# Side-chain changes in a minibinder against a DUF4625 protein

The target is a DUF4625 domain-containing protein from Bacteroidales.

Target sequence: MLVSCDKDEKADVTKPEIKLNAPKEGAVLKIGDKHGVHFDMDLSDDVMLKSYLIEIHSNFDNHTHTKSGDGTVAFSFKKSYDVSGKKNAHIHHHDIQIPENATPGKYHLMVYCTDAAGNEQRIPERNIVLSKDAPDHDGHHHEH

Starting binder: PDDYIDGYEDPAVRRARERAYLRQQLRNIRAYLRAMRRRGDYDPGFDRWLRRVMREIRAELAQ

In silico complex, binder last:
């Protein structure tokens, strides 16, 4: 009898799941906040996770690389993170730092998640706002 | 480490942090709307959108 793989051996073809808890749609983020951006997310895969990617761009469909007369620079961010070896991950960090010279205004935040089999999920673009006028964090600061 | 979560977290602590985050976002949006009006670059559509976001946050906090 030939060794044959029957149909009950399934490759993982299901995309991982992403629930981005923070930043929320319409979040206003303080430029230059040394605490960083509150990022909170739940990831799951029915087999095994691998990585996620955070990407932030200003007006990326019509992006103009123009030095502003006000001395600001459009903020961009793109970084991959390792979650390999887990089926579920609760991500909470402040790794995203918005520099003091970031141009205020509307931005898009994207998150992609890849499982160990190479399936990729992404969220719809999340609208966020960068502003110098937001107050400092107080509800999740750690006191010394 | 101050905001890093490694593994399990007590659900009550997580809920408290999530609620504090939502309250902070309400403060941030209100400050932004005030600043937008002060600068004279008021955009009624953007204002309407942010006020909708605030209503959604308040509804979530009421749960």
């Amino acid at each position: 009898m030939l060794v044959s793989c029957d149909k009950d051996e399934k490759a993982d073809v299901t995309k991982p799941e992403i629930k981005l808890n923070a930043p929320k749609e319409g979040a206003v983020l303080k430029i230059g906040d040394k605490h960083g951006v509150h990022f909170d997310m739940d990831l799951s895969d029915d087999v095994m996770l691998k990585s996620y990617l955070i990407e932030i761009h200003s007006n990326f469909d019509n992006h103009t690389h123009t030095k502003s007369g006000d001395g600001t620079v459009a903020f961009s961010f793109k970084k991959s993170y390792d979650v390999s070896g887990k089926k579920n991950a609760h991500i909470h960090h402040h790794d995203i730092q918005i520099p003091e010279n970031a141009t205020p205004g509307k931005y898009h935040l994207m998150v992609y998640c890849t499982d160990a089999a190479g399936n990729e999920q992404r969220i719809p673009e999340r609208n966020i706002v960068l502003s110098k006028d937001a107050p400092d964090h107080d509800g999740h600061h750690h006191e010394h | 480490p101050d905001d890093y979560i490694d593994g399990y977290e007590d659900p009550a602590v997580r809920r408290a942090r999530e609620r504090a985050y939502l309250r902070q976002q309400l403060r941030n949006i209100r400050a932004y709307l005030r600043a937008m009006r002060r600068r004279g670059d008021y955009d009624p559509g953007f204002d309407r959108w942010l006020r909708r976001v605030m209503r959604e946050i308040r509804a979530e906090l009421a749960q």

All complexes here are modeled, and the binding outcomes drawn from them are predictions, not measurements.

## 1. I5S and N28I

Binder I5, in the N-terminal loop, rests on target H92. Binder N28, in helix 1, hydrogen-bonds to the backbone of target V28 and lies against V28, A134 and P135.

The design scores below its parent, the starting binder, which stays. S5 finds no stable partner, and I28 retains only packing with target V28 and P135. Binder Q25 also loses its backbone hydrogen bond, and R17 leaves target H38. Isoleucine's inability to form a side-chain hydrogen bond may matter, but the two changes cannot be separated.

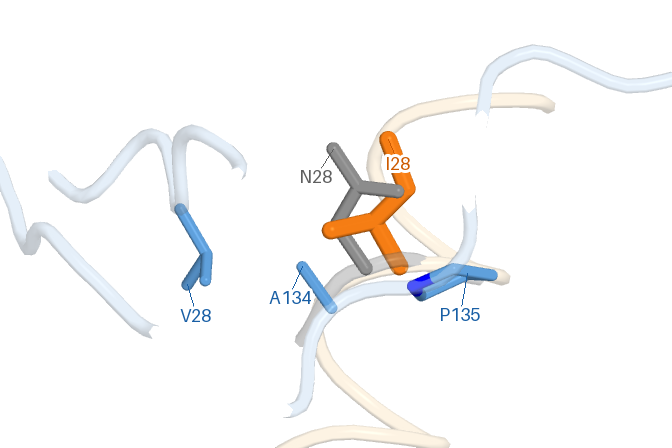
N28I with target V28, A134 and P135, showing the old side chain in gray, the new one in orange and target residues in blue. In every panel, a dashed line is a polar contact in that particular model; the text counts only contacts that most of the models share.

## 2. V53L

In helix 2, V53 sits against target G26. With leucine here, the binder is predicted to bind more weakly, so valine stays. L53 still meets target G26, and binder Q25 gains target A27, so the contacts do not explain the drop.

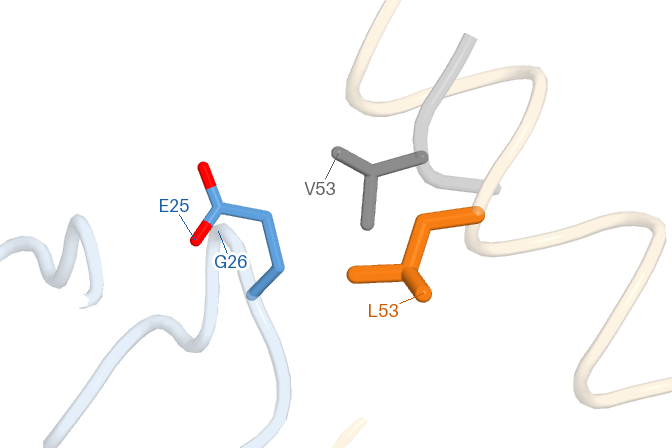
V53L beside target E25 and G26.

## 3. R14N and L22Q

Both positions are in helix 1. R14 forms a salt bridge with target D42 and leans on H90, while binder L22 touches target K24.

This design scores far below the parent and is set aside. N14 only grazes target D40 and H90, Q22 hardly reaches target K24, and binder Y21 loses its hydrogen bond to that lysine's backbone. A short, neutral asparagine probably serves this acidic patch poorly, though L22Q may share the blame.

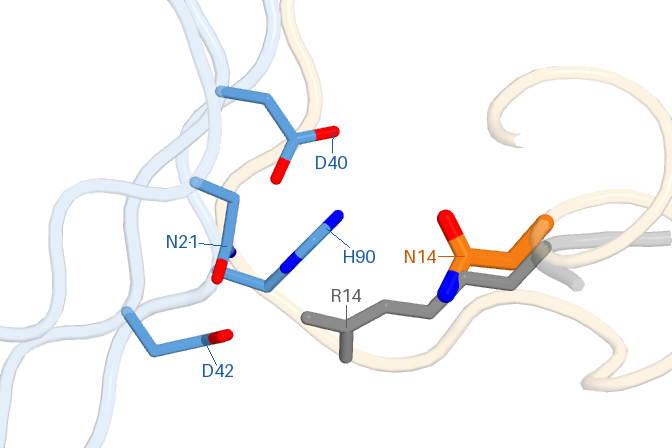
R14N with target N21, D40, D42 and H90.

## 4. A35K

The helix 1 residue A35 lies against target D133. Predicted binding is weaker with lysine, and the parent stands. K35 touches the aspartate without forming a salt bridge, while binder R17 and W49 lose target H38 and E25, respectively. The lysine seems to offer nothing that offsets those losses.

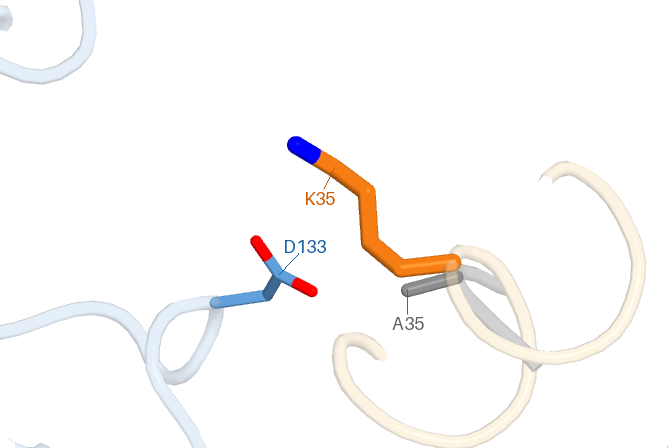
A35K next to target D133.

## 5. R27H and R39Q

These helix 1 arginines form salt bridges, R27 with target D138 and R39 with target D133. The design scores about level with the parent and is not adopted. H27 settles against target P135, and Q39 has no lasting contact. Both bridges are gone, which suggests they contribute little, as is common for charge pairs exposed to water.

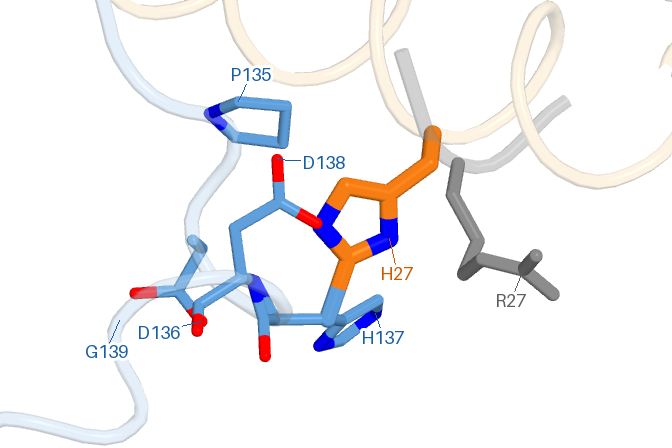
R27H along target P135 through G139.

## 6. R14K

Only binder R14 changes, the partner of target D42 and H90. The lysine version is predicted to bind more weakly, so arginine remains. Despite keeping the charge, K14 only brushes those two residues. The site probably prefers arginine's flat guanidinium group, which can pair with a carboxylate while lying against a histidine ring.

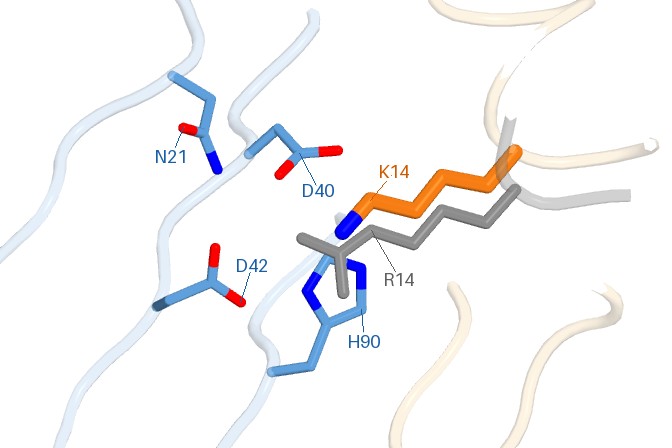
R14K with target D40, D42 and H90.

## 7. G7D

G7, in the binder's N-terminal loop, has no regular contact with the target. The design scores above the parent and replaces it.

D7 forms a salt bridge with target K86 and a hydrogen bond to the backbone of H90. The binder shifts on the target, and its Y4 now pairs backbone to backbone with target H92, also touching and hydrogen-bonding to D95. The aspartate appears to fasten the loop along a target strand.

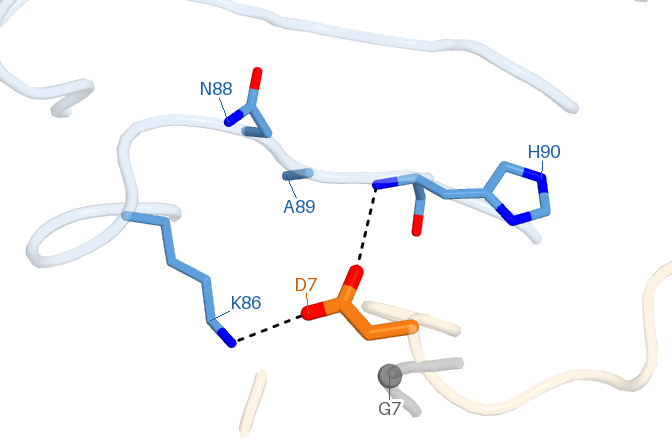
G7D with target K86, N88, A89 and H90.

## 8. E60K

E60, in helix 2, makes a salt bridge with target K24. Reversing its charge leaves predicted binding essentially unchanged, and the parent is kept. K60 lies against the target lysine despite their like charges. Flexible side chains and surrounding water may soften the repulsion, and the original bridge seems dispensable.

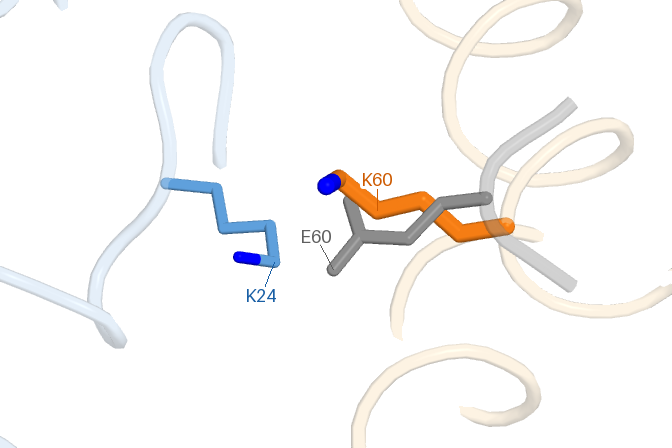
E60K beside target K24.

## 9. I5V

In the parent's shifted pose, binder I5 nestles against target V83, K86 and A89. Valine scores below the parent and is not kept. Of those partners, V5 reaches only A89. Hydrogen bonds from binder Y4 to target D95 and from the binder D6 backbone to target H90 also disappear. In this parent, isoleucine's extra carbon may help seat the loop.

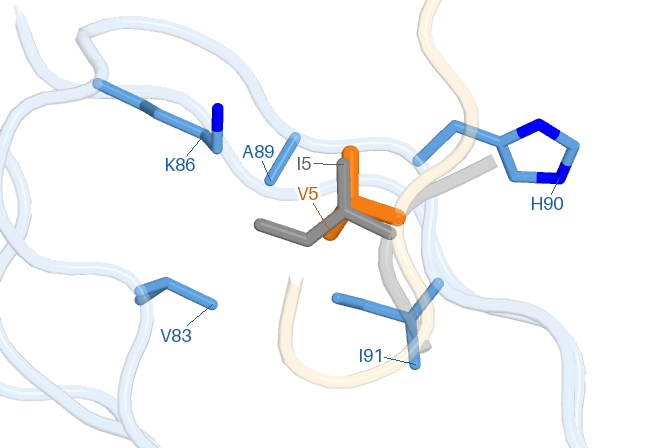
I5V with target V83, K86, A89 and H90.

## 10. Y4V

The binder's loop residue Y4 lies against target Y81, H93 and D95, with hydrogen bonds to D95 and the H92 backbone. The design is predicted to bind more weakly, so tyrosine stays.

V4 still touches target Y81 and H93 but makes neither hydrogen bond, and binder I5 loses target A89. Tyrosine's reach and hydroxyl group likely help hold the loop where its backbone can pair with the target.

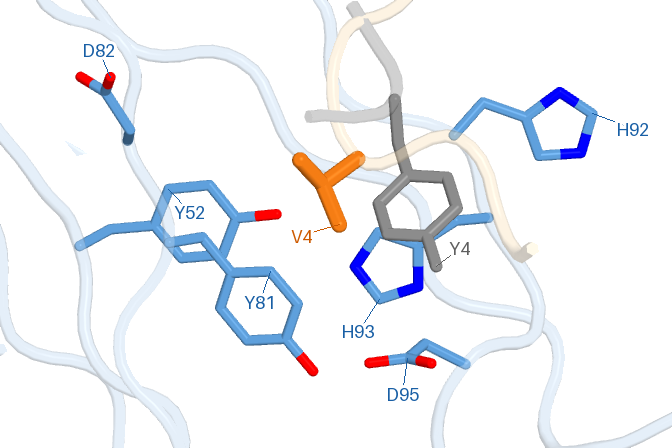
Y4V with target Y81, H92, H93 and D95.

## 11. I5V and F46M

Binder I5 contacts target V83, K86 and A89, while F46, in helix 2, rests on target K106 and V129. Together the changes score above the parent, and both are carried forward.

V5 only skims target H90, M46 keeps target K106, and binder L50 gains target G26. Because I5V alone scores below the same parent, the gain points to F46M, either itself or in combination with valine. Flexible methionine may let helix 2 settle more comfortably.

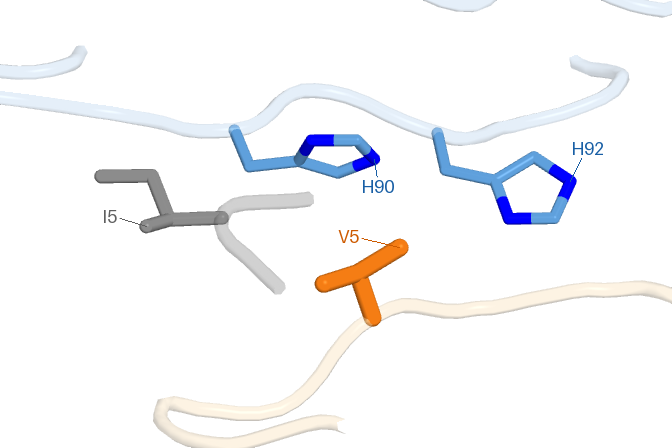
I5V near target H90 and H92, with the old binder laid onto the new pose.

## 12. E18R

E18, in helix 1, has no consistent target partner in the parent. With arginine, the design is predicted to bind more tightly and becomes the parent.

R18 hydrogen-bonds to the backbone of target N21, and binder I29 gains target V28. Target K24 trades binder L22 and E60 for packing with I57 and a salt bridge with E56. The new hydrogen bond may help, as may removing a negative charge that lies near target D40 in the starting complex.

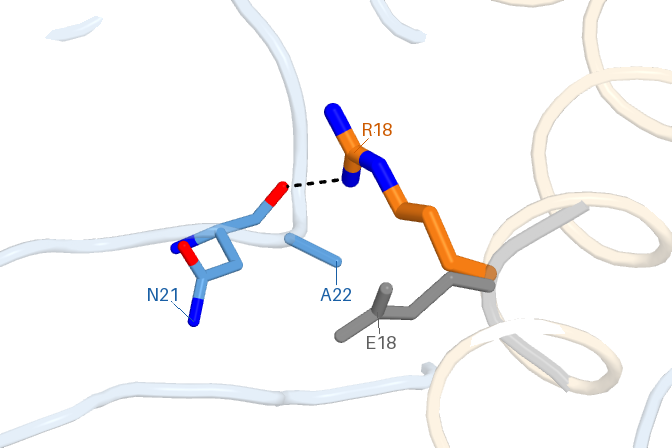
E18R with target N21 and A22.

## 13. P1W

The binder's first residue, P1, makes only glancing contact with target D82 and V83. Tryptophan scores about the same and is not adopted. W1 finds no stable partner, and binder R17 loses a hydrogen bond to target H92. The chain end is probably too mobile to make use of a large ring.

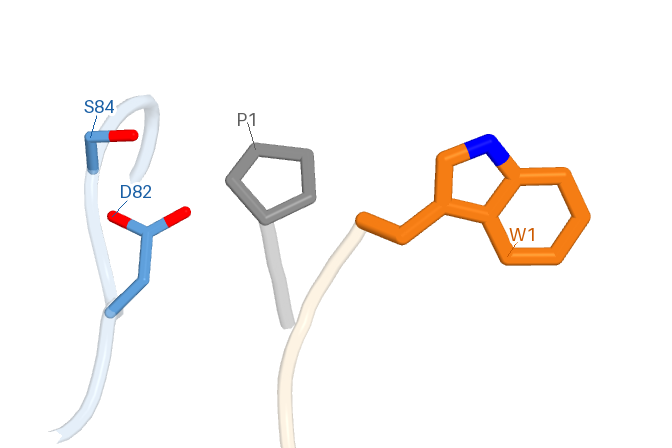
P1W near target D82 and S84.

## 14. A35R

Binder A35 still touches target D133. Predicted binding hardly moves with arginine, so alanine stays. R35 does form a salt bridge with the aspartate, but binder R17 loses its hydrogen bond to target H92, and Q24 leaves target H137. As with lysine, losses elsewhere may count against the longer side chain, with the bridge perhaps compensating here.

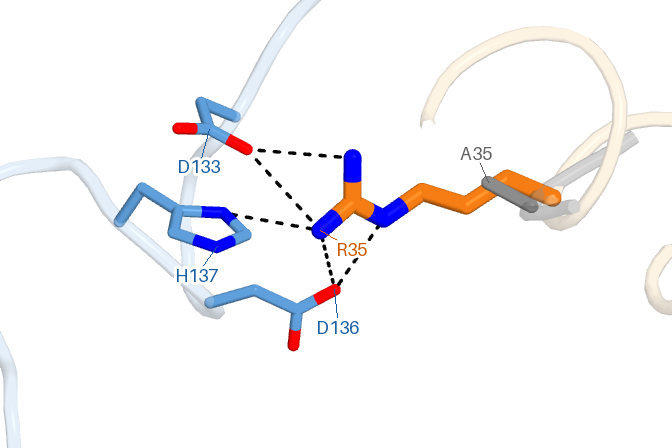
A35R with target D133, D136 and H137.

## 15. Y32F

In helix 1, Y32 covers target V28, V129 and S131. The design scores on a par with the parent, which is retained. F32 keeps all these contacts, suggesting that the ring does the work and the hydroxyl adds little.

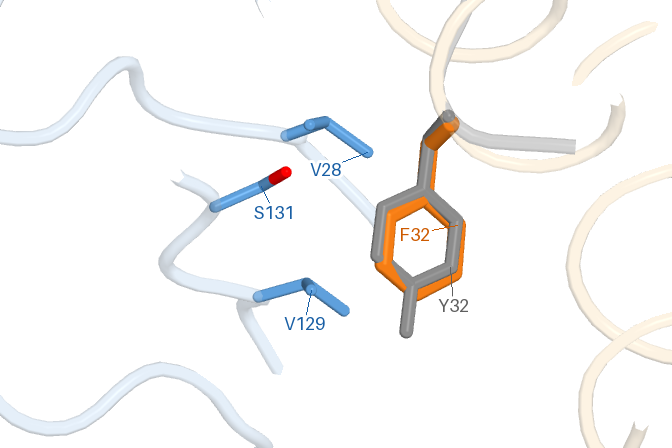
Y32F with target V28, V129 and S131.

## 16. V53A

Binder V53 rests on target G26. Alanine makes no clear difference to predicted binding, and the parent stays. A53 scarcely reaches target E25 and G26, while binder W49 gains a hydrogen bond to E25. Target K24 loses its bridge to binder E56, touches binder Y21 and comes near the like-charged R18. These shifts may cancel out.

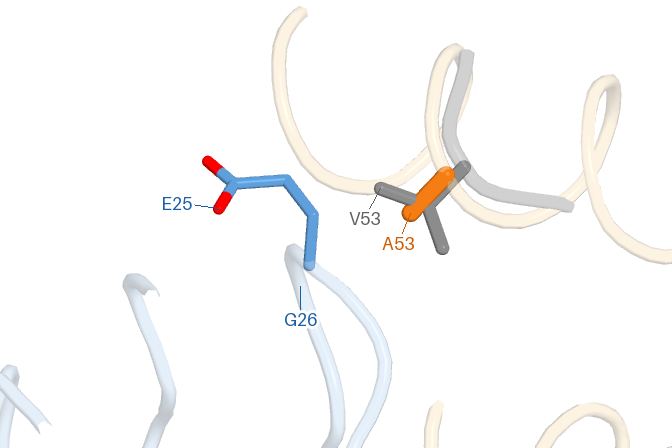
V53A beside target E25 and G26.

## The final binder and what the target favors

Design 12 is the best overall. It carries I5V, G7D, E18R and F46M, and is predicted to bind far more tightly than the starting binder, with a confidently modeled interface.

Final binder: PDDYVDDYEDPAVRRARRRAYLRQQLRNIRAYLRAMRRRGDYDPGMDRWLRRVMREIRAELAQ

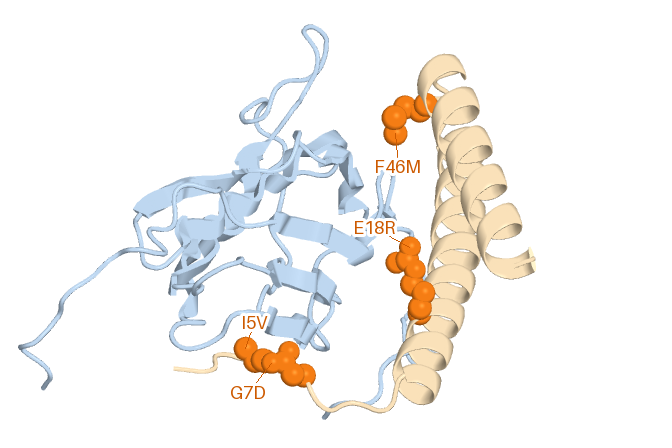
The final complex, with the target pale blue, the binder pale orange and side chains that differ from the start as orange spheres.

The predictions favor a binder whose N-terminal loop pairs with the backbone of target H90 and H92. Aspartate at position 7 supports this while reaching target K86, as does tyrosine at 4 against target Y81, H93 and D95. Valine at 5 is supported only alongside methionine at 46.

On helix 1, they favor arginine at 14 for target D40, D42 and H90, and arginine at 18 for the backbone of target N21. Either tyrosine or phenylalanine at 32 covers target V28 and V129. Binder Y21, Q25 and N28 supply hydrogen bonds to the target backbone, though none is tested alone. On helix 2, methionine at 46 and a small side chain at 53 are favored.

The changes to avoid are shortening binder R14, trading Y4 for valine, and placing leucine at 53 or lysine at 35. Salt bridges from binder positions 27, 35, 39 and 60 appear to add little to predicted binding, so an opposite charge nearby is not enough to make a change worthwhile.